Designing a nanobody against CutA

The target is the divalent-cation tolerance protein CutA from a Candidatus Diapherotrites archaeon. The site spans strands, loops and helical residues, mixing aromatic and charged side chains.

Target sequence: MPAMSLIYSTFGSQETAEKTAKKLLEKRLIACAVFLPASSMYWWKGKLESAQEVILLAKTPKSKSVNVRAELEKIHPYETPCVLEIPASANAGYFKWLVKETALPQKPKKK

Starting nanobody sequence: QVQLQESGGGLVQPGGSLRLSCAASGSDSDVGVMGWYRQVPGKERELVATIKRSGNTLFADSARGRFTISRGNAKNTVYLQMNNLKPEDTAVYYCWSGGLFHVPHETWGQGTQVTVSS

A model of the two together, with the target as the first chain:
Amino acid sequence: MPAMSLIYSTFGSQETAEKTAKKLLEKRLIACAVFLPASSMYWWKGKLESAQEVILLAKTPKSKSVNVRAELEKIHPYETPCVLEIPASANAGYFKWLVKETALPQKPKKK
Amino acid sequence: QVQLQESGGGLVQPGGSLRLSCAASGSDSDVGVMGWYRQVPGKERELVATIKRSGNTLFADSARGRFTISRGNAKNTVYLQMNNLKPEDTAVYYCWSGGLFHVPHETWGQGTQVTVSS
Repeated sequence: MPAMSLIYSTFGSQETAEKTAKKLLEKRLIACAVFLPASSMYWWKGKLESAQEVILLAKTPKSKSVNVRAELEKIHPYETPCVLEIPASANAGYFKWLVKETALPQKPKKK
Repeated sequence: QVQLQESGGGLVQPGGSLRLSCAASGSDSDVGVMGWYRQVPGKERELVATIKRSGNTLFADSARGRFTISRGNAKNTVYLQMNNLKPEDTAVYYCWSGGLFHVPHETWGQGTQVTVSS
């Protein structure tokens, strides 16, 4: 079965999630980014908090997962973000597309 | 709740320098990554530079080599030193603070105008 990874991470806004995903796409580290609005609850300094967040689900071949997670951790707007790998198996046609898009050269250097 | 107070914007000639400052107030344990974005009217805000509490920095290509970012000793103040300014650097510059750890405590400042023209 063709092995891919879903990279899960959360952001405080759609804007910063999109800007982060764009960098990963331009570096050909991921082929696709999906954004999901979410509500979260968590403990913070002994108090239960709620917030609105955006979930990024990024799709990449398994072989690139370590590099994607390292870069995402580096550029993420949180100091210590959650950056999770969820293993997945892709249908063959989708996997072929995924591998192709993440194997292409990076965009030309900025002007 | 974190609040960001910006200062240091203004008018400068091409080739000149400007230093932006931003101070976070509120809980000091809530301030993680800090930095600057900028926006030209009619365009999206774009990253300029960020700095983590650890000292790790990130720069946009347009800023690399010309701009420097630093944090104060208490980690709740960030400075952007902008050198060799060009007309295309004209924008509203927003101080920004990302979440500490995994919590979504992102905050934006009100913006300060930087204008580079002769």

All structures and changes in binding here are predicted by computation, not measured. Numbering is sequential along each chain, not by an antibody scheme. Numbered positions always belong to the binder, and the residues they contact belong to the target. Each design mutates the running best, initially the starting nanobody, within its binding loops CDR1, CDR2 and CDR3.

Problem 1. In CDR3, the mutations are L to I at position 100, H to Y at 102 and P to R at 104. The leucine touches target W44 and E79, the histidine bonds backbone to backbone with T80, and the proline meets Y42, A51 and E53. Does this weaken or strengthen the predicted association?

Solution. It strengthens it, and this becomes the running best. Binder I100 adds backbone hydrogen bonds with target E79 and T80, the tyrosine lies against Y42 and E53, and the arginine makes a salt bridge with E49. Backbone pairing, ring packing and complementary charge may all contribute.

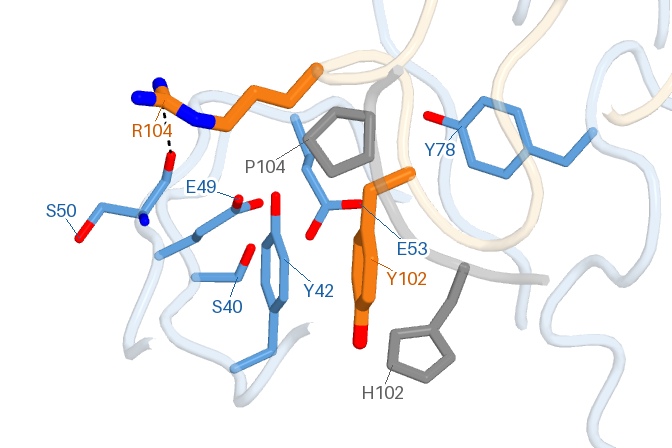
P to R at 104 and H to Y at 102 near target Y42, E49 and E53, with the old binder laid onto the new pose, old side chains gray, new ones orange and target residues blue. Dashes in these pictures mark polar contacts in a single prediction; the text goes by what most predictions agree on, which may be fewer bonds.

Problem 2. Consider R to P at position 53 and N to G at 56, in CDR2. The arginine rests on target E79 and makes a backbone hydrogen bond to it; the asparagine has no lasting partner. Does this raise, lower or preserve predicted binding?

Solution. It lowers it sharply, and no reliable pose emerges. Proline restricts the backbone and lacks an amide hydrogen, so it may disrupt the hold on E79.

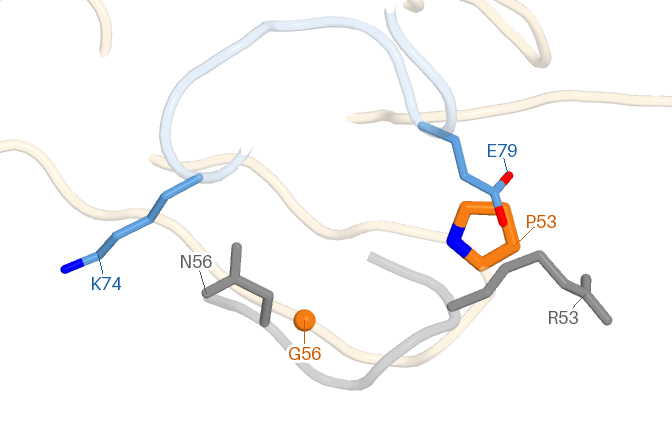
R to P at 53 and N to G at 56, with target K74 and E79.

Problem 3. Take G to L at position 98, F to Q at 101 and Y to H at 102. The glycine grazes target P77, the phenylalanine meets W44 and T80, and the tyrosine meets Y42 and E53. What is the predicted binding outcome?

Solution. A reduction. The glutamine keeps only W44, while the leucine and histidine settle against Y78, and position 99 loses its backbone bond to E79. The new contacts apparently cannot replace those of the larger rings.

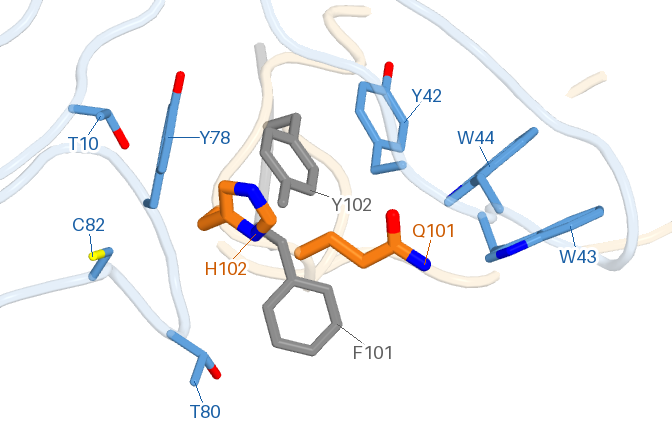
Y to H at 102 and F to Q at 101, with target Y42, W44, Y78 and T80.

Problem 4. This design has G to K at position 32 and R to N at 104. The glycine brushes target E79; the arginine pairs with E49 and bonds to the S50 backbone. Does it lose or gain predicted affinity relative to the running best?

Solution. It loses a great deal and cannot be placed with confidence. Crowding in CDR1 or removal of the salt bridge could be responsible.

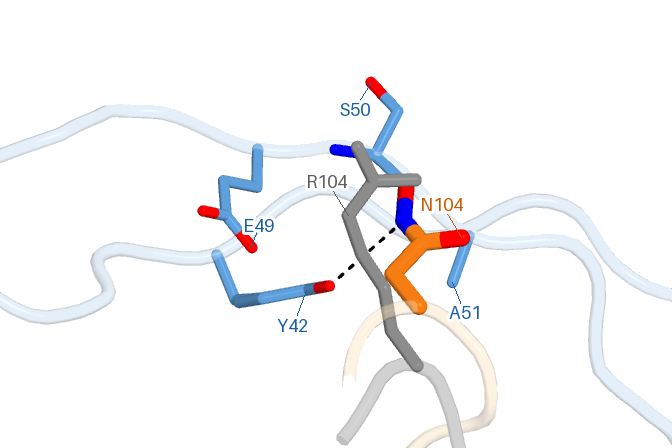
R to N at 104, with target E49, S50 and A51.

Problem 5. Take F to P at position 101, Y to H at 102 and V to P at 103. The rings cover target W44, T80, Y42 and E53, while the valine touches G12 and Y78. Is the modelled association weakened or strengthened?

Solution. It is weakened. Binder P101 only skims the surface, the histidine keeps Y42 but not E53, and binder P103 touches Y78 without the valine's backbone bond. Reduced aromatic packing is a likely cost.

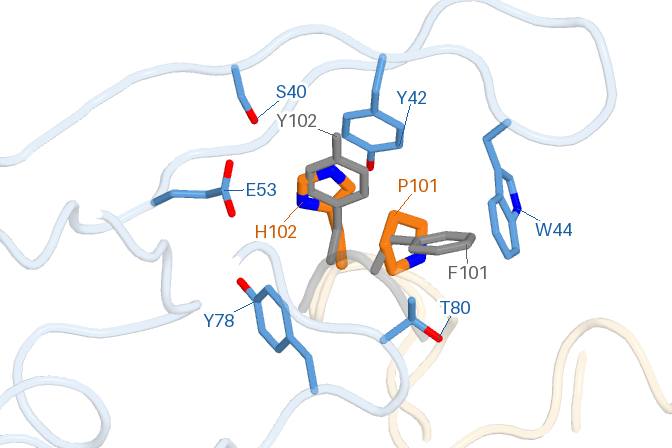
Y to H at 102 and F to P at 101, with target Y42, W44, E53 and T80.

Problem 6. Consider R to K at position 53, G to L at 98 and H to F at 105. The arginine holds target E79, the glycine grazes P77, and the histidine hydrogen-bonds to W44 and E49. Does this raise, lower or preserve predicted binding?

Solution. It lowers it, leaving the pose uncertain. Phenylalanine cannot make histidine's side-chain hydrogen bonds, which is one possible cause.

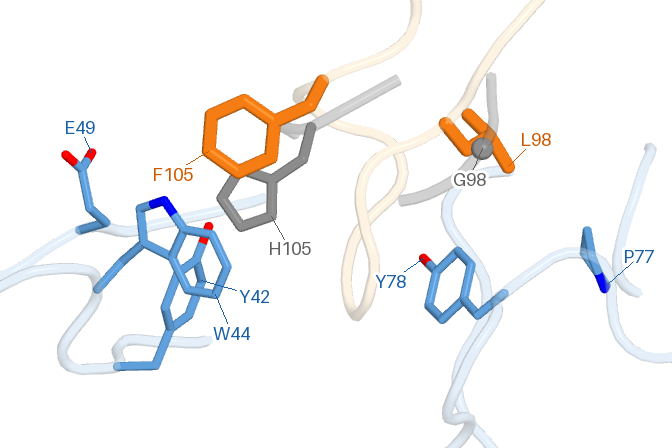
H to F at 105 and G to L at 98, with target W44, E49 and P77.

Problem 7. The mutations are G to H at position 32, S to H at 54 and H to Q at 105. Both small residues lightly touch target E79, and the original histidine bonds to W44 and E49. What is the computed binding outcome?

Solution. A large reduction, with no dependable pose to explain it. The added rings may crowd E79, and glutamine offers W44 no ring to rest against.

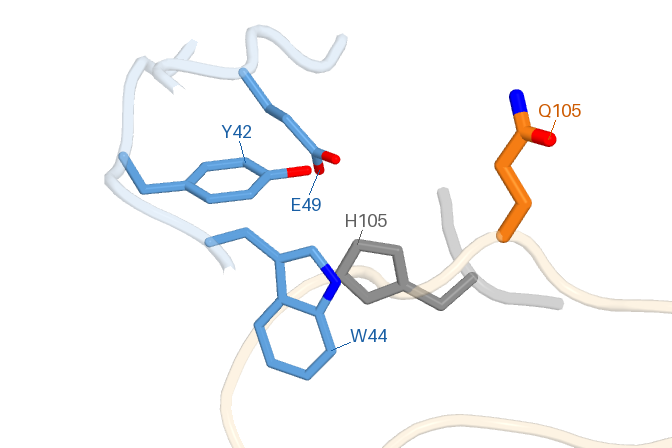
H to Q at 105 near target Y42, W44 and E49, with the variant laid onto the earlier design's pose.

Problem 8. Take V to P at position 33 and N to Y at 56. The valine makes a backbone hydrogen bond to target E79, while the asparagine has no stable contact. Is predicted affinity lost or gained?

Solution. It is gained, and both mutations carry forward. The proline rests on E79 and the tyrosine on K74 and I75, while binder K52 and S54 add hydrogen bonds. The tyrosine plausibly reaches nonpolar surface that asparagine misses, and proline may steady CDR1.

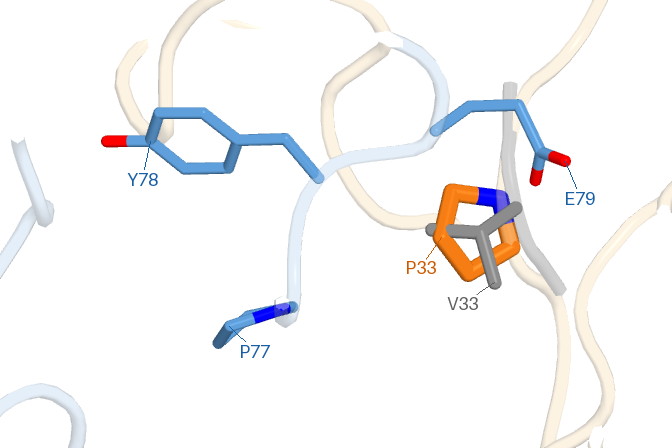
V to P at 33, with target P77, Y78 and E79.

Problem 9. This design has V to P at position 31, F to I at 101 and V to P at 103. Position 31 has no regular partner, 101 touches target W44 and T80, and 103 touches G12 and Y78. Does it weaken or strengthen the predicted association?

Solution. It weakens it. Binder P103 adds contact with target A51 and E53, but the isoleucine leaves W44 and only brushes Y78 and T80. The shorter, branched side chain probably fills this space poorly.

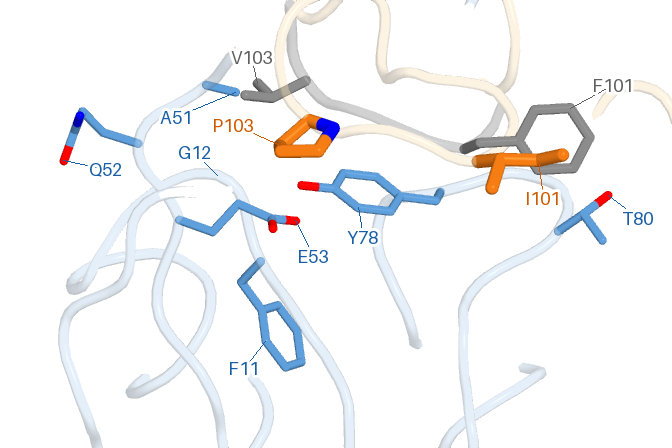
V to P at 103 and F to I at 101, with target G12, A51, E53, Y78 and T80.

Problem 10. Consider Y to N at position 56, L to Y at 58 and Y to H at 102. Position 56 covers target K74 and I75, 58 grazes K23, and 102 meets Y42 and E53. Does this raise, lower or preserve modelled binding?

Solution. It lowers it. Binder Y58 takes over K74 and I75, but the pose shifts, the histidine misses E53, and binder K52 loses bonds to the target backbone. Relocating the tyrosine seems insufficient to offset these losses.

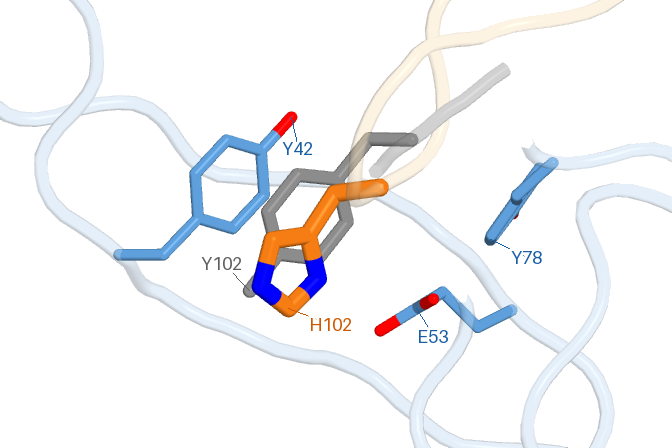
Y to H at 102, with target Y42, E53 and Y78.

Problem 11. Take V to P at position 31, G to F at 99 and V to P at 103. Position 31 lacks a steady partner, the glycine pairs with the backbone of target E79, and 103 touches G12 and Y78. What is the predicted binding outcome?

Solution. An improvement, giving a new running best. The phenylalanine keeps the backbone bond and leans on Y78, binder P103 fits against G12, A51, E53 and Y78, and binder P31 stays unengaged. Design 9 has the same prolines, so the difference lies in adding a ring at 99, keeping one at 101, or both.

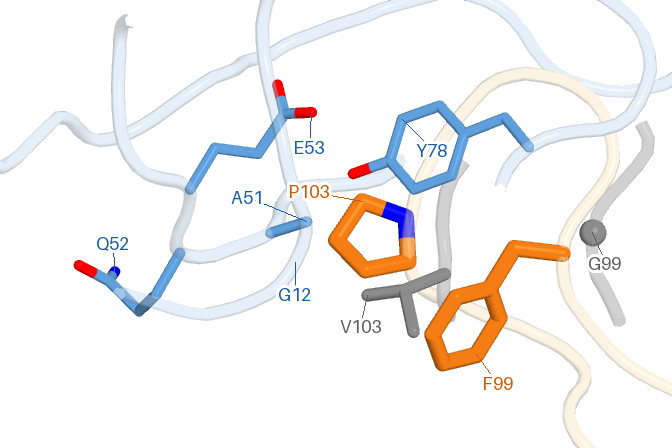
V to P at 103 and G to F at 99, with target G12, A51, E53 and Y78.

Problem 12. The mutations are P to T at position 33, I to L at 100 and Y to H at 102. The proline touches target E79, the isoleucine's backbone pairs with E79 and T80, and the tyrosine covers S40, Y42 and E53. Does the design lose or gain predicted affinity?

Solution. It loses heavily, and its placement is uncertain. A looser CDR1 and a smaller ring at 102 are plausible causes, though no contacts confirm them.

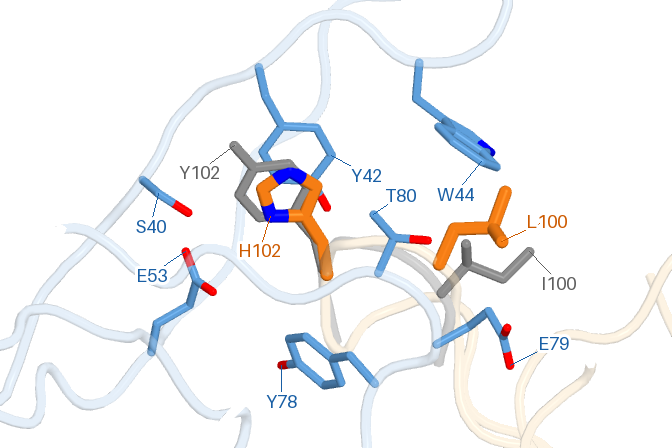
I to L at 100 and Y to H at 102, with target Y42, E53, E79 and T80.

Problem 13. Take Y to N at position 56, I to L at 100 and F to M at 101. The tyrosine lies on target K74 and I75, the isoleucine pairs with E79 and T80, and the phenylalanine meets W44 and T80. Is the computed association weakened or strengthened?

Solution. It is greatly weakened. Leucine and methionine retain the old partners, but asparagine scarcely reaches K74, and binder K52 loses its bond there. This suggests that tyrosine matters at 56, although its effect is not isolated.

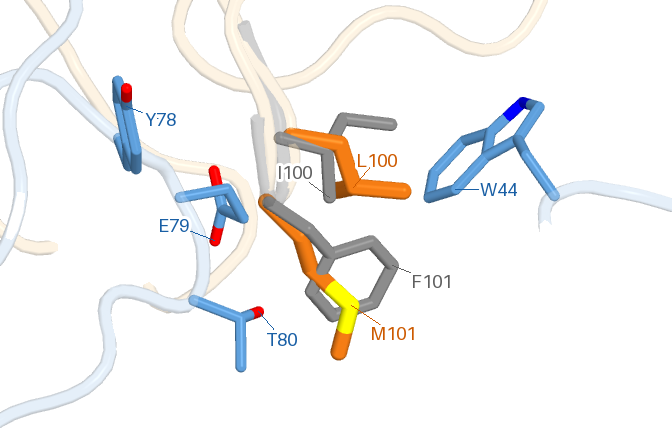
I to L at 100 and F to M at 101, with target W44, E79 and T80.

Problem 14. Consider G to F at position 32, I to F at 100 and Y to F at 102. The glycine skims target E79, the isoleucine pairs with E79 and T80, and the tyrosine spans S40, Y42 and E53. Does this raise, lower or preserve predicted binding?

Solution. It lowers it. The rings at 32 and 100 both press on E79, binder S54 loses its bond to that residue, and position 102 keeps only Y42. Crowding and the missing hydroxyl may each contribute.

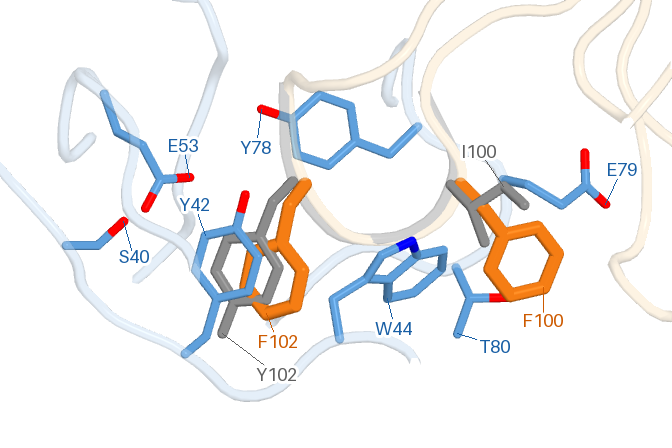
I to F at 100 and Y to F at 102, with target S40, Y42, E53 and E79.

Problem 15. This design has I to L at position 100, F to T at 101 and Y to W at 102. The isoleucine bonds to target E79 and T80, the phenylalanine touches W44 and T80, and the tyrosine covers S40, Y42 and E53. What is the predicted binding outcome?

Solution. No meaningful shift, so the running best stays. Leucine keeps the backbone pairing, threonine bonds to the T80 backbone, and tryptophan covers the tyrosine's partners. Leucine and tryptophan both reach W44, perhaps compensating for the ring removed at 101.

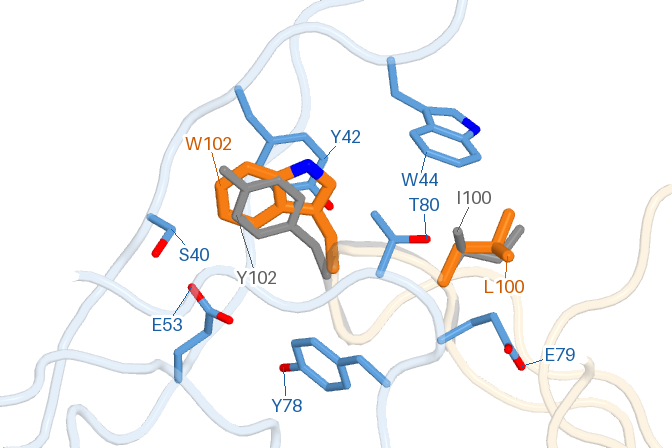
I to L at 100 and Y to W at 102, with target S40, Y42, W44 and E53.

Problem 16. Take F to M at position 99 and F to L at 101. The first ring rests on target Y78, the second on W44 and T80. Is expected affinity lost or gained?

Solution. It is lost. Both replacements keep those partners, though position 102 loses packing with E53 and 105 with E49. Flat rings probably suit these aromatic target residues better than flexible chains do.

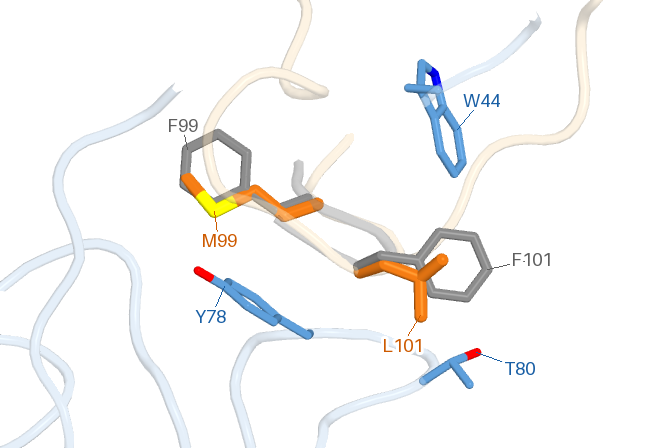
F to M at 99 and F to L at 101, with target W44, Y78 and T80.

Problem 17. The mutations are Y to D at position 56, F to N at 99 and Y to N at 102. Position 56 touches target K74 and I75, 99 touches Y78, and 102 touches S40, Y42 and E53. Do they weaken or strengthen the predicted association?

Solution. They weaken it severely, and the pose moves. Aspartate finds no stable partner despite the positive charge of K74, while the asparagines retain Y78 and Y42. Small polar groups likely cover too little of these surfaces.

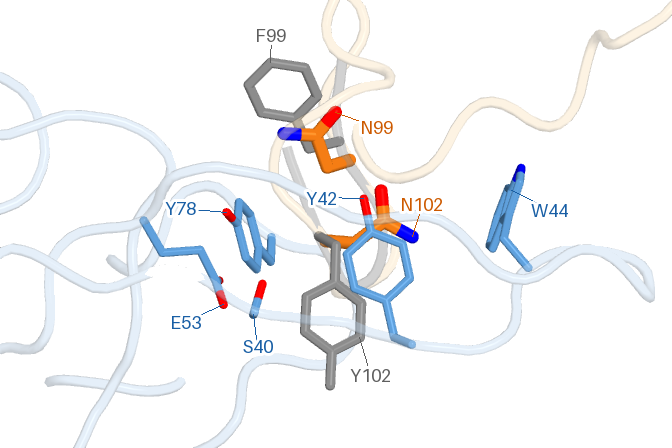
Y to N at 102 and F to N at 99, with target S40, Y42, E53 and Y78.

Problem 18. Consider K to W at position 52, Y to R at 56 and R to E at 104. The lysine bonds to the target backbone at E73, K74, H76 and Y78, the tyrosine covers K74 and I75, and the arginine contacts S50 and A51. Does this raise, lower or preserve modelled binding?

Solution. It lowers it greatly. Tryptophan bonds to the backbone at P77 and Y78, and the new arginine at K74 and H76. Glutamate lies against W44, which binder H105 releases. Lysine's charged tip probably suits the clustered carbonyls better, and target E49 may repel an acid at 104.

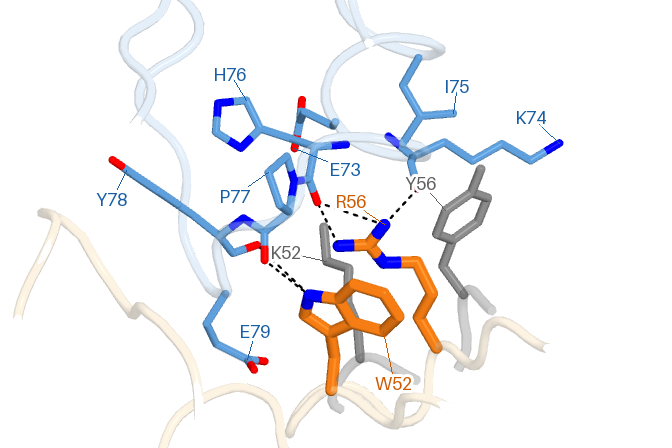
K to W at 52 and Y to R at 56, with target E73 through E79.

Problem 19. Take R to W at position 53, L to G at 58 and P to S at 103. The arginine holds target E79, the leucine brushes K23, and the proline fits against G12, A51, E53 and Y78. What is the predicted binding outcome?

Solution. A reduction. Tryptophan preserves the E79 contacts and glycine has no steady partner. Serine gains a backbone bond to Y78 but gives up G12, A51 and E53, so lost packing is a likely cause.

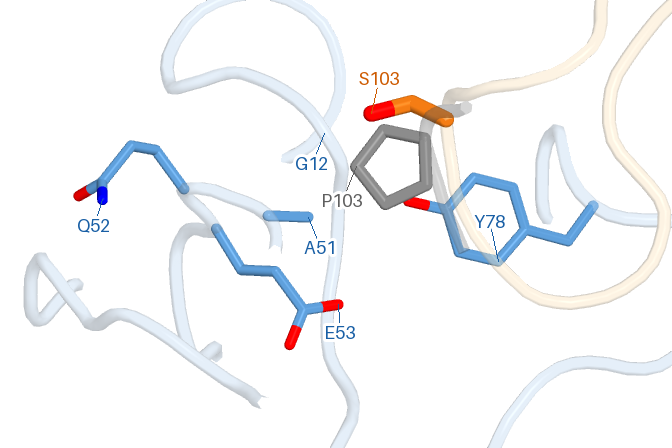
P to S at 103, with target G12, A51, E53 and Y78.

The overall best is design 11, which includes the mutations of designs 1 and 8. Its predicted binding is far better than that of the start, and its modelled interface is moderately confident.

Final sequence: QVQLQESGGGLVQPGGSLRLSCAASGSDSDPGPMGWYRQVPGKERELVATIKRSGYTLFADSARGRFTISRGNAKNTVYLQMNNLKPEDTAVYYCWSGFIFYPRHETWGQGTQVTVSS

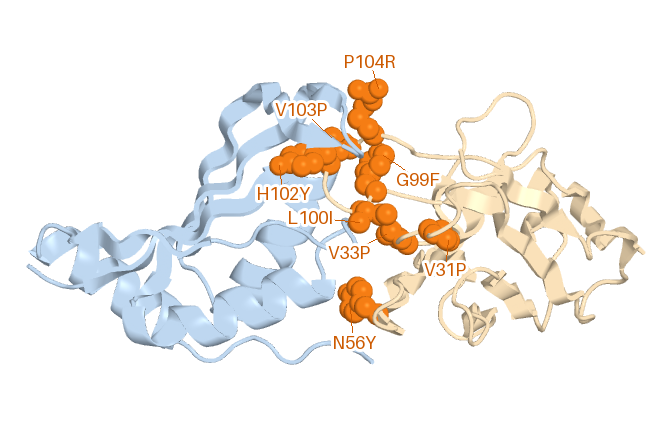
The final complex, with the target pale blue, the binder pale orange and side chains that differ from the start as orange spheres.

The predictions favor a CDR3 whose backbone at positions 99 and 100 pairs with target E79 and T80, surrounded by rings: phenylalanine at 99 against Y78, phenylalanine at 101 against W44, and tyrosine at 102 across S40, Y42 and E53. Leucine, threonine and tryptophan at 100 to 102 together do about as well. Proline at 103 fills the space by G12 and A51, though it improves a design only alongside the rings at 99 and 101. Arginine at 104 and histidine at 105 supply hydrogen bonds to S50, W44 and E49.

Elsewhere they favor lysine at 52 for the target's backbone carbonyls, tyrosine at 56 for K74 and I75, and proline at 33, arginine at 53 and serine at 54 around E79. Because the mutations come in groups, each preference is an inference. The predictions argue against bulk at 32 or 98, proline at 53, an acid at 104, and smaller or more flexible replacements for the interface rings unless a neighbor covers the surface they leave.